Reading substitutions in a minibinder against a DUF177 protein

The target is a DUF177 domain-containing protein from a Bacillota bacterium.

Target sequence: MNIDITRLKHGIMSSISLDENLDTTNVDLNNTGILDLKDIKIIGNITKDNMDNYMLDVKLSGIMVLPCSITLKPVDYEFSTEILGNIEEMLEEINEIHKKTENTIDIFPIIWENILMEIPIKVTSLDALNENISGDGWRLVTEDEEVKECNAFDKLKDLL

Starting binder: SEEKKEEVLRYIKEGERAVDYLQEEFREEVRSGKANLKTREKFQEMANQVFLETLEKVLEVLN

Predicted starting complex, target first:
Amino acid sequence: MNIDITRLKHGIMSSISLDENLDTTNVDLNNTGILDLKDIKIIGNITKDNMDNYMLDVKLSGIMVLPCSITLKPVDYEFSTEILGNIEEMLEEINEIHKKTENTIDIFPIIWENILMEIPIKVTSLDALNENISGDGWRLVTEDEEVKECNAFDKLKDLL
Amino acid sequence: SEEKKEEVLRYIKEGERAVDYLQEEFREEVRSGKANLKTREKFQEMANQVFLETLEKVLEVLN
Repeated sequence: MNIDITRLKHGIMSSISLDENLDTTNVDLNNTGILDLKDIKIIGNITKDNMDNYMLDVKLSGIMVLPCSITLKPVDYEFSTEILGNIEEMLEEINEIHKKTENTIDIFPIIWENILMEIPIKVTSLDALNENISGDGWRLVTEDEEVKECNAFDKLKDLL
Repeated sequence: SEEKKEEVLRYIKEGERAVDYLQEEFREEVRSGKANLKTREKFQEMANQVFLETLEKVLEVLN
């Protein structure tokens, strides 16, 4: 995701607004455990501070499709996080040598790192919960089978 | 009884907190560049174990 910073660099604008959908068609999902990325949205801005630092301030949101921890069925996991910081410092922390032209910055490595940090270590569907907590003579009632992630610990409250 | 309900809710909260800590540890592995698919599988197994232990405690209280 290459951002033209010409107007910000020359002081013509105080900020650059971002309202972008991430193109995920060519994203390499190997070794991530992610089955698919849907509706990845980046909303916010880039500013230049008094020290000529380019600051990113965006909300990253979307849907990861992940295998259920128990059944391995695909589950849609909604996520949202904020990315705030110095663009060059964040790129250095992820050890990325990015090609920076005089007037553009590529923020994709930052976006990707933050997607990876949001991967949940536990994803459970309601169907999987029913199989694991059902006993003789009782089970949780399921309504709808559009397979979405559920909070497994919250569902334990249904046993009360 | 209210005592049993409170105890169950306490165990659930403890389990949630434990998994939240594991999630943060996983984020640190990603941030440091050490995380791969095997890393996620390891943390997933630990989180599953916390959940099963929590479930066992809850069922014990409820009998």

All structures and binding outcomes here are computed predictions, with no experiment behind them.

What does N48H+L55K+V58D do to the starting binder, the first parent? Predicted affinity falls sharply, and no reliable complex emerges. In the parent, Asn48 hydrogen-bonds to the target's Lys122, while Leu55 rests against target Ile133 and Val58 grazes target Leu159. Placing charges beside those hydrophobic side chains is a plausible cost.

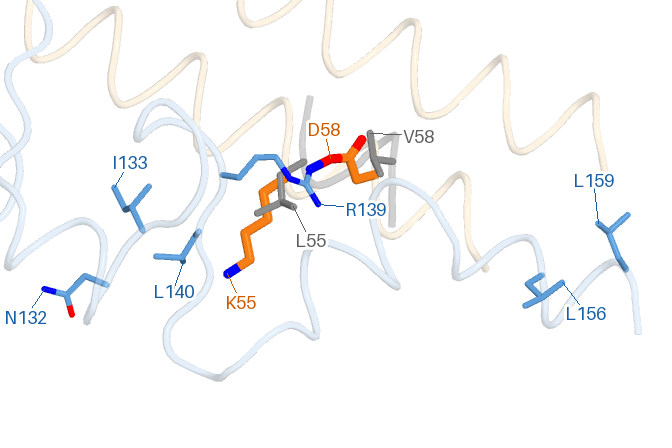
L55K and V58D near target Ile133, Leu156 and Leu159, with old side chains gray, new ones orange and target residues blue. Throughout, dashed lines are the polar contacts of just the one model drawn; the text follows the consensus of the predictions, so the two can differ.

How does F51N+L59Y fare? It is predicted to weaken binding, leaving the binder's placement uncertain. Binder Leu59 has only glancing contacts, but Phe51 nestles among the target's Lys122, Leu129, Ala152, Phe153 and Leu156. A small, polar asparagine probably cannot fill that mostly oily site.

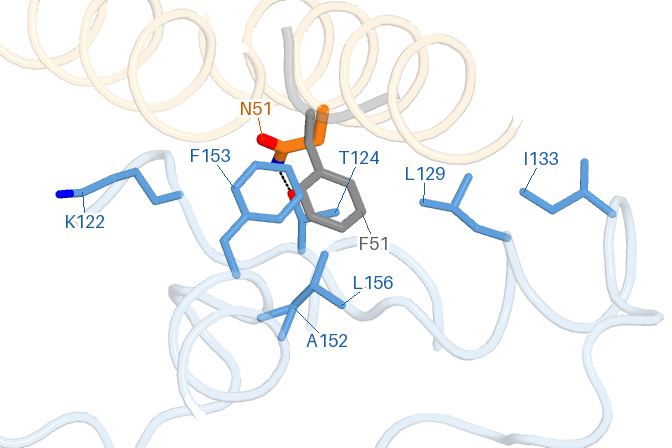
F51N among target Lys122, Leu129, Ala152, Phe153 and Leu156.

What about L37I+R40Y+F43H? The modelled interaction is essentially unchanged, so the parent stays. Binder Ile37 still meets target Asn31, and His43 still meets target Ile121. Tyr40 gives up arginine's hydrogen bond to the backbone of target Pro120 but lies against Thr32, Ile119 and Ile121, perhaps an even exchange.

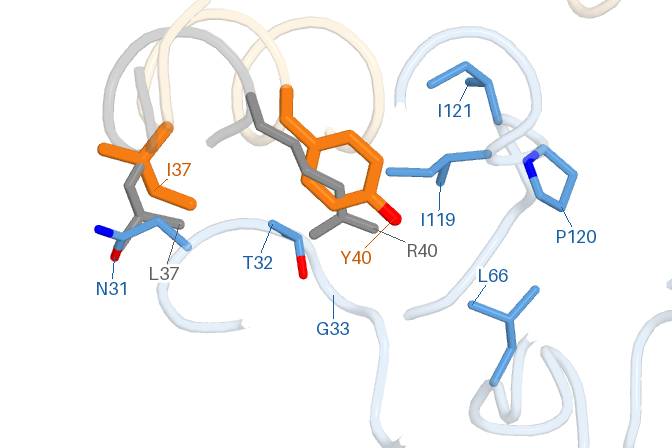
R40Y and L37I near target Asn31, Thr32, Ile119 and Ile121.

Where does G15V+L22W+R27F lead? It is computed to be highly unfavorable, with no dependable binding arrangement. Binder Gly15 and Leu22 only brush target Phe153 and Ile121, so larger replacements may crowd the interface or the binder's own helices. Phe27 also cannot make arginine's polar bonds to target Met117 and Glu118, and these effects cannot be separated.

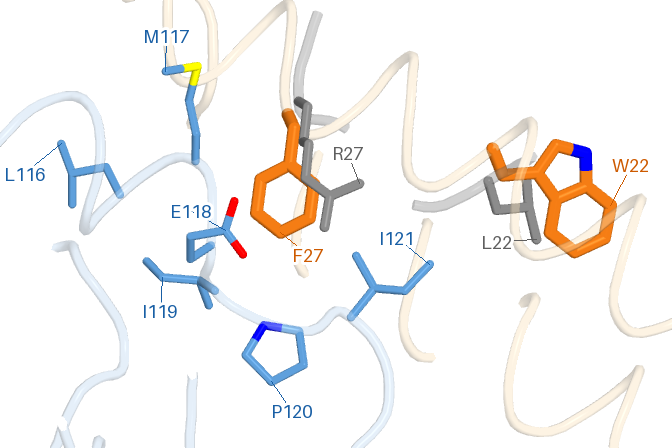
R27F and L22W, laid onto the parent's pose, near target Met117, Glu118 and Ile121.

What comes of reversing charges with K5E+K42E? Predicted affinity rises, and this candidate becomes the parent. Binder Glu5 touches target Leu160 just as lysine did, position 42 has no lasting target contact either way, and Phe51 picks up target Ile133. These contacts do little to explain the gain.

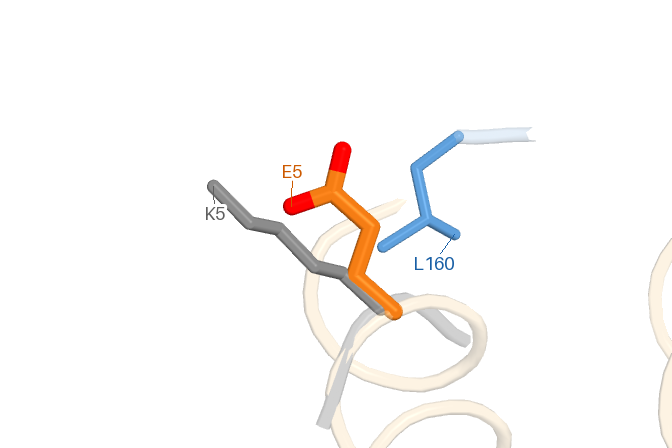
K5E beside target Leu160.

How does the new parent respond to L9Y+R31F+L55D? The modelled interaction gets much weaker, and the complex can no longer be placed reliably. Binder Leu9 had rested on target Lys157 and Leu160, Arg31 on target Met117, and Leu55 on target Ile133. Aspartate is a likely culprit, since burying its charge against an isoleucine means shedding water for little return.

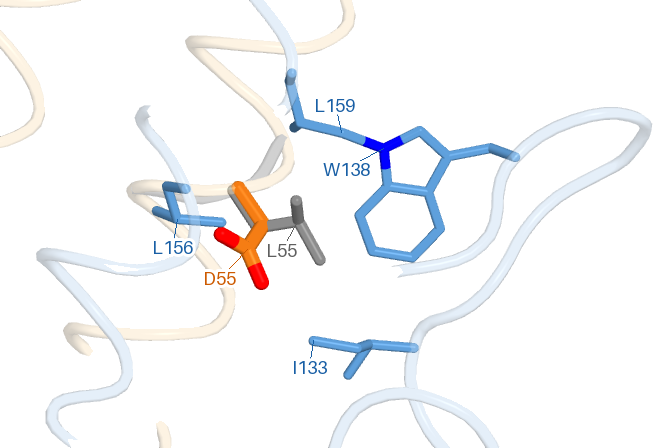
L55D, laid onto the parent's pose, near target Ile133, Trp138, Leu156 and Leu159.

And L9A+A47E? This pair is predicted to weaken binding greatly, with no trustworthy structure to inspect. Alanine at binder position 9 probably falls short of target Lys157 and Leu160. Binder Ala47 sits against target Ile121, where a long, charged glutamate may not fit.

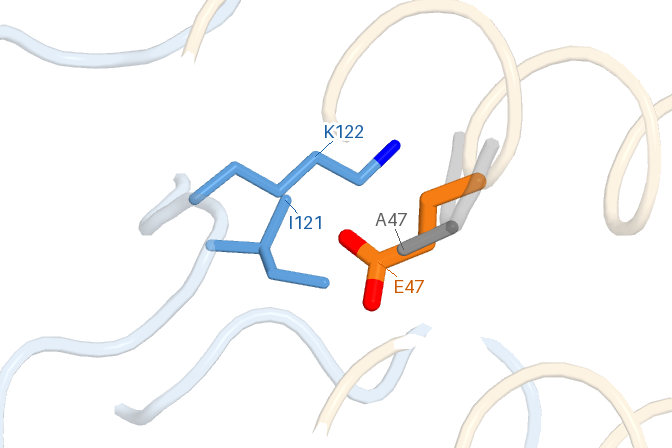
A47E near target Ile121 and Lys122.

What happens with R27Y+N36K? Predicted affinity falls. Binder Arg27 forms a salt bridge with target Glu118 and a hydrogen bond to the Met117 backbone, whereas Tyr27 merely skims both, and Lys36 finds no steady partner. Binder Gln23 and Phe26 also lose contacts with target Ile119, although Arg40 gains one, so the cause may lie in this wider rearrangement.

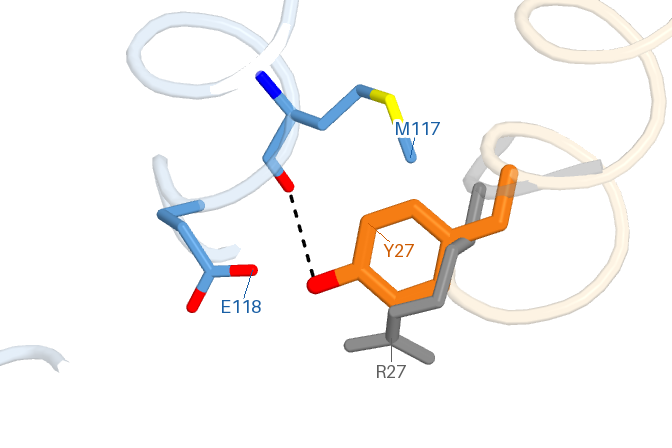
R27Y near target Met117 and Glu118, with the old binder laid onto the new pose.

What is the effect of R27T+R40W? It is computed to be strongly unfavorable, and the binder finds no convincing position. Binder Arg40 lies along target Ile119. Tyrosine was accommodated there, but the broader tryptophan may not be, and threonine's branched side chain suits a helix poorly at position 27.

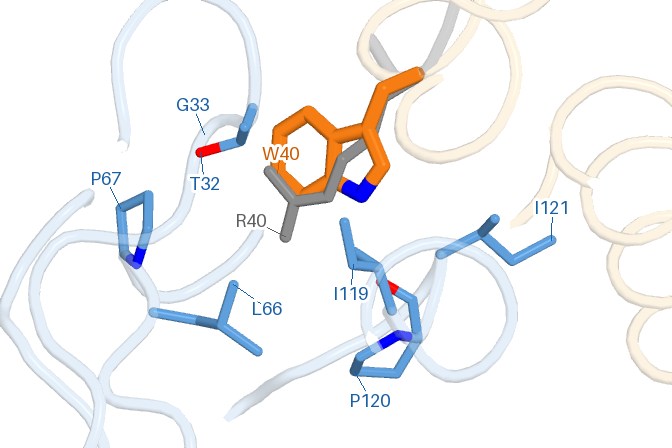
R40W, laid onto the parent's pose, near target Ile119, Pro120 and Ile121.

What does Y21E+Q23H+E29M bring? The modelled interaction gets much stronger, and all three substitutions carry forward. Binder positions 21 and 29 have no steady target contact before or after. His23 keeps glutamine's contact with target Pro120 and its hydrogen bond to the Ile121 backbone, but drops the bond to Ile119. The binder shifts, bringing its Phe26 onto target Met117 and its Leu37 onto target Glu113 and Leu116, while some older contacts lapse. Better seating against this target helix may be the reason, though no single substitution can be credited.

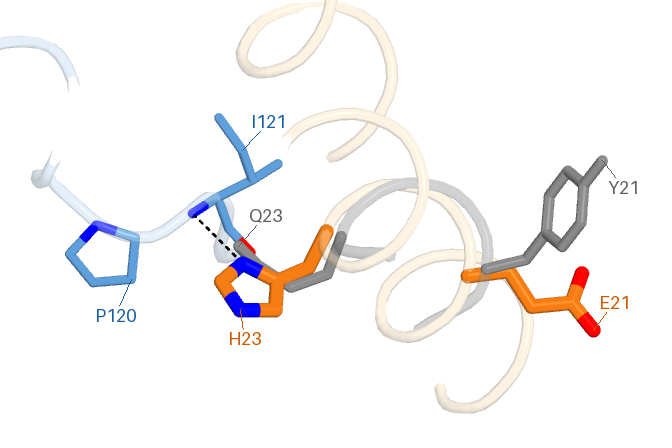
Q23H and Y21E, with target Pro120 and Ile121 drawn and the old binder laid onto the new pose.

How does K13A+N48D compare with that parent? It is predicted to weaken binding. Binder position 13 stays clear of the target, but Asn48 now hydrogen-bonds to both the backbone and side chain of target Thr124, and Asp48 makes neither bond. Asparagine can donate and accept hydrogen bonds while ionized aspartate only accepts, which could account for the loss.

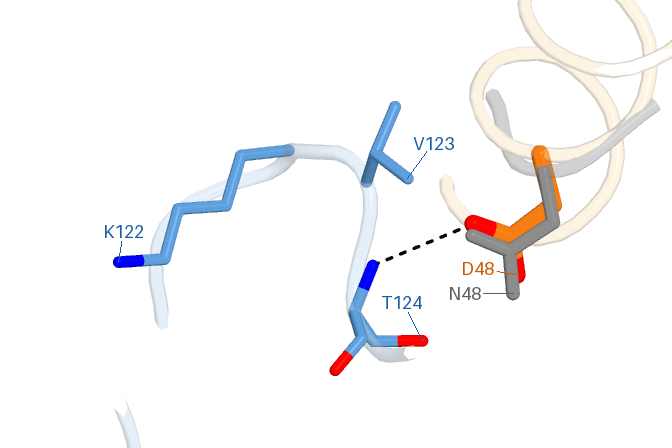
N48D near target Lys122, Val123 and Thr124.

What follows from E25M+R27Q? Predicted affinity rises, making this candidate the parent. Neither Met25 nor Gln27 of the binder holds a steady target contact, so arginine's bonds to target Met117 and Glu118 prove dispensable here, and their loss alone may not explain the earlier failures at position 27. Elsewhere, binder Glu16 settles against target Asn151, though near the like-charged Glu149, and Leu55 gains target Ala128. The benefit appears indirect.

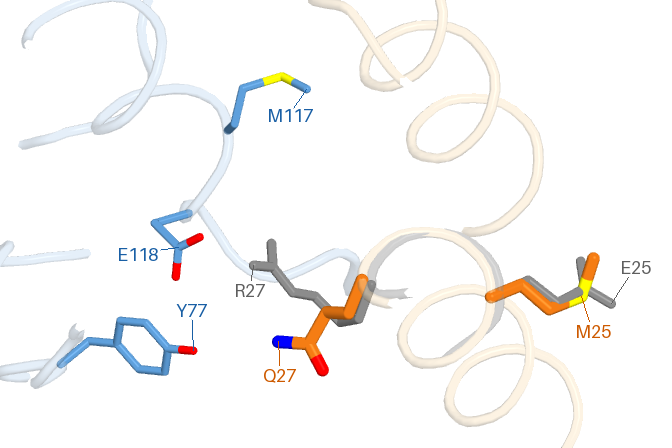
R27Q and E25M, with target Tyr77, Met117 and Glu118.

Where does H23V+F26L+T54L leave things? The modelled interaction gets far weaker, with no credible placement. Valine cannot supply binder His23's hydrogen bond to target Ile121, and leucine offers less surface than Phe26 does to target Met117 and Ile121. Replacing binder Thr54 with the larger leucine may also crowd target Phe153 and Leu156.

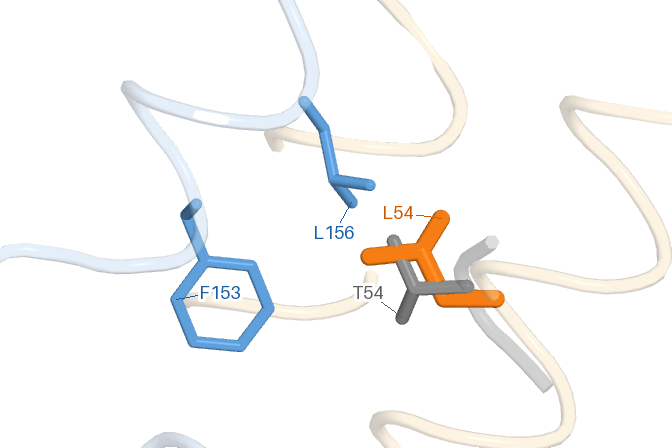
T54L near target Phe153 and Leu156.

What does the model make of Q44F+L55G+L59F? Predicted affinity falls steeply. Binder Phe44 spreads over target Ile121, Lys122 and Thr124 but forfeits glutamine's hydrogen bond to the Lys122 backbone. Gly55 loses leucine's packing on target Ala128 and Leu129, while Phe59 trades target Asn132 for Asp136 and Trp138. The new aromatic contacts apparently do not repay those losses, and glycine may loosen the helix too.

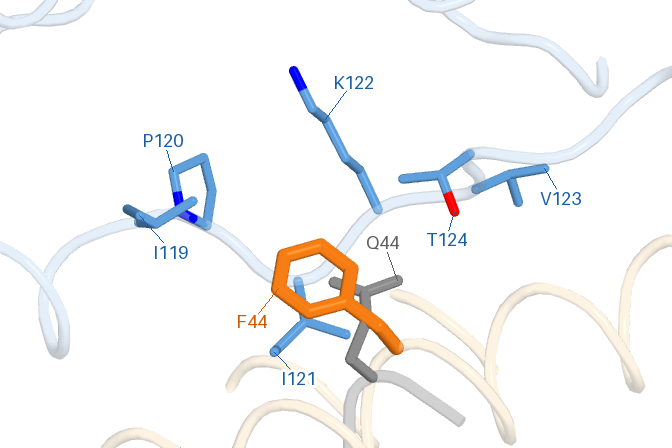
Q44F beside target Ile121, Lys122 and Thr124.

How about L37Y+V50I? This is computed to be very unfavorable. Binder Leu37 fits against target Glu113, Leu116 and Met117, whereas Tyr37 retains only Leu116. Position 50 hardly reaches target Phe153 with either side chain, so a poor fit of the ring at 37 is the more visible explanation.

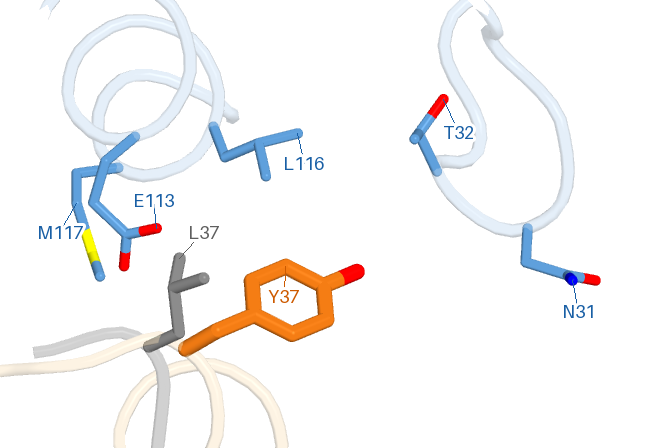
L37Y near target Glu113, Leu116 and Met117.

And what of V19I+L37A+L62Y? It is predicted to weaken binding substantially. Binder Ile19 keeps valine's contact with target Phe153. Ala37 touches target Leu116 and makes a backbone hydrogen bond to Glu113 but loses Met117, and Tyr62 only grazes the target Leu159 that leucine had rested on. Both lost leucines may matter, and position 37 seems sensitive to size in either direction.

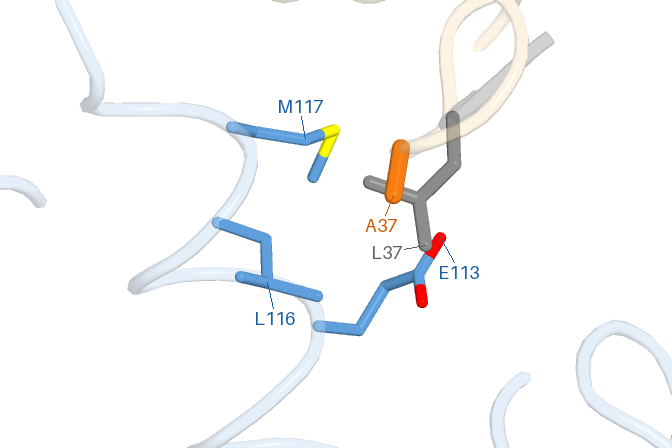
L37A near target Glu113, Leu116 and Met117.

The best design overall is therefore the parent carrying K5E+Y21E+Q23H+E25M+R27Q+E29M+K42E. Its interface is modelled with confidence, and its predicted binding is far stronger than the starting binder's.

Final binder: SEEKEEEVLRYIKEGERAVDELHEMFQEMVRSGKANLKTREEFQEMANQVFLETLEKVLEVLN

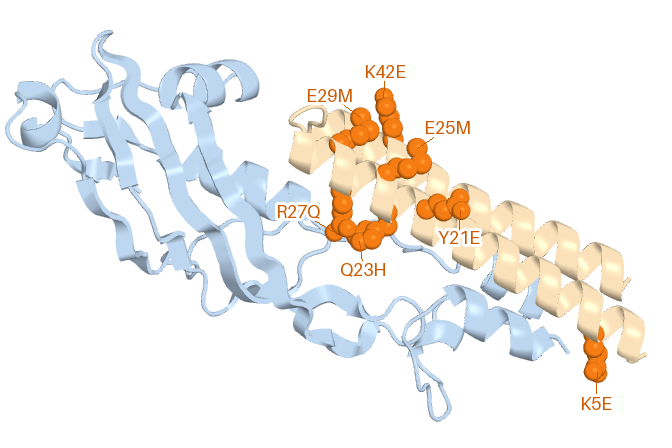
The whole final complex, with the target pale blue, the binder pale orange and side chains that differ from the start as orange spheres.

So what does this target want? The predictions favor a hydrophobic face against its Leu129, Phe153, Leu156, Leu159 and Leu160. The binder supplies this through an aromatic Phe51, aliphatic Leu9, Ile12, Val19, Leu55 and Leu62, and a compact Thr54. Against the target helix bearing Leu116 and Met117, they favor binder Phe26 and a medium-sized aliphatic side chain at 37. Along the target loop from Ile119 to Thr124, they favor side chains that can donate hydrogen bonds to the backbone, namely binder His23, Arg40, Gln44 and Asn48, with a small residue at 47.

The predictions disfavor charge or glycine at binder position 55, a small polar residue at 51, aspartate at 48, and much larger or smaller side chains at 37. A salt bridge to target Glu118 appears optional, and most retained substitutions lie away from steady target contact. Because every candidate combines substitutions, each single-position preference remains an inference.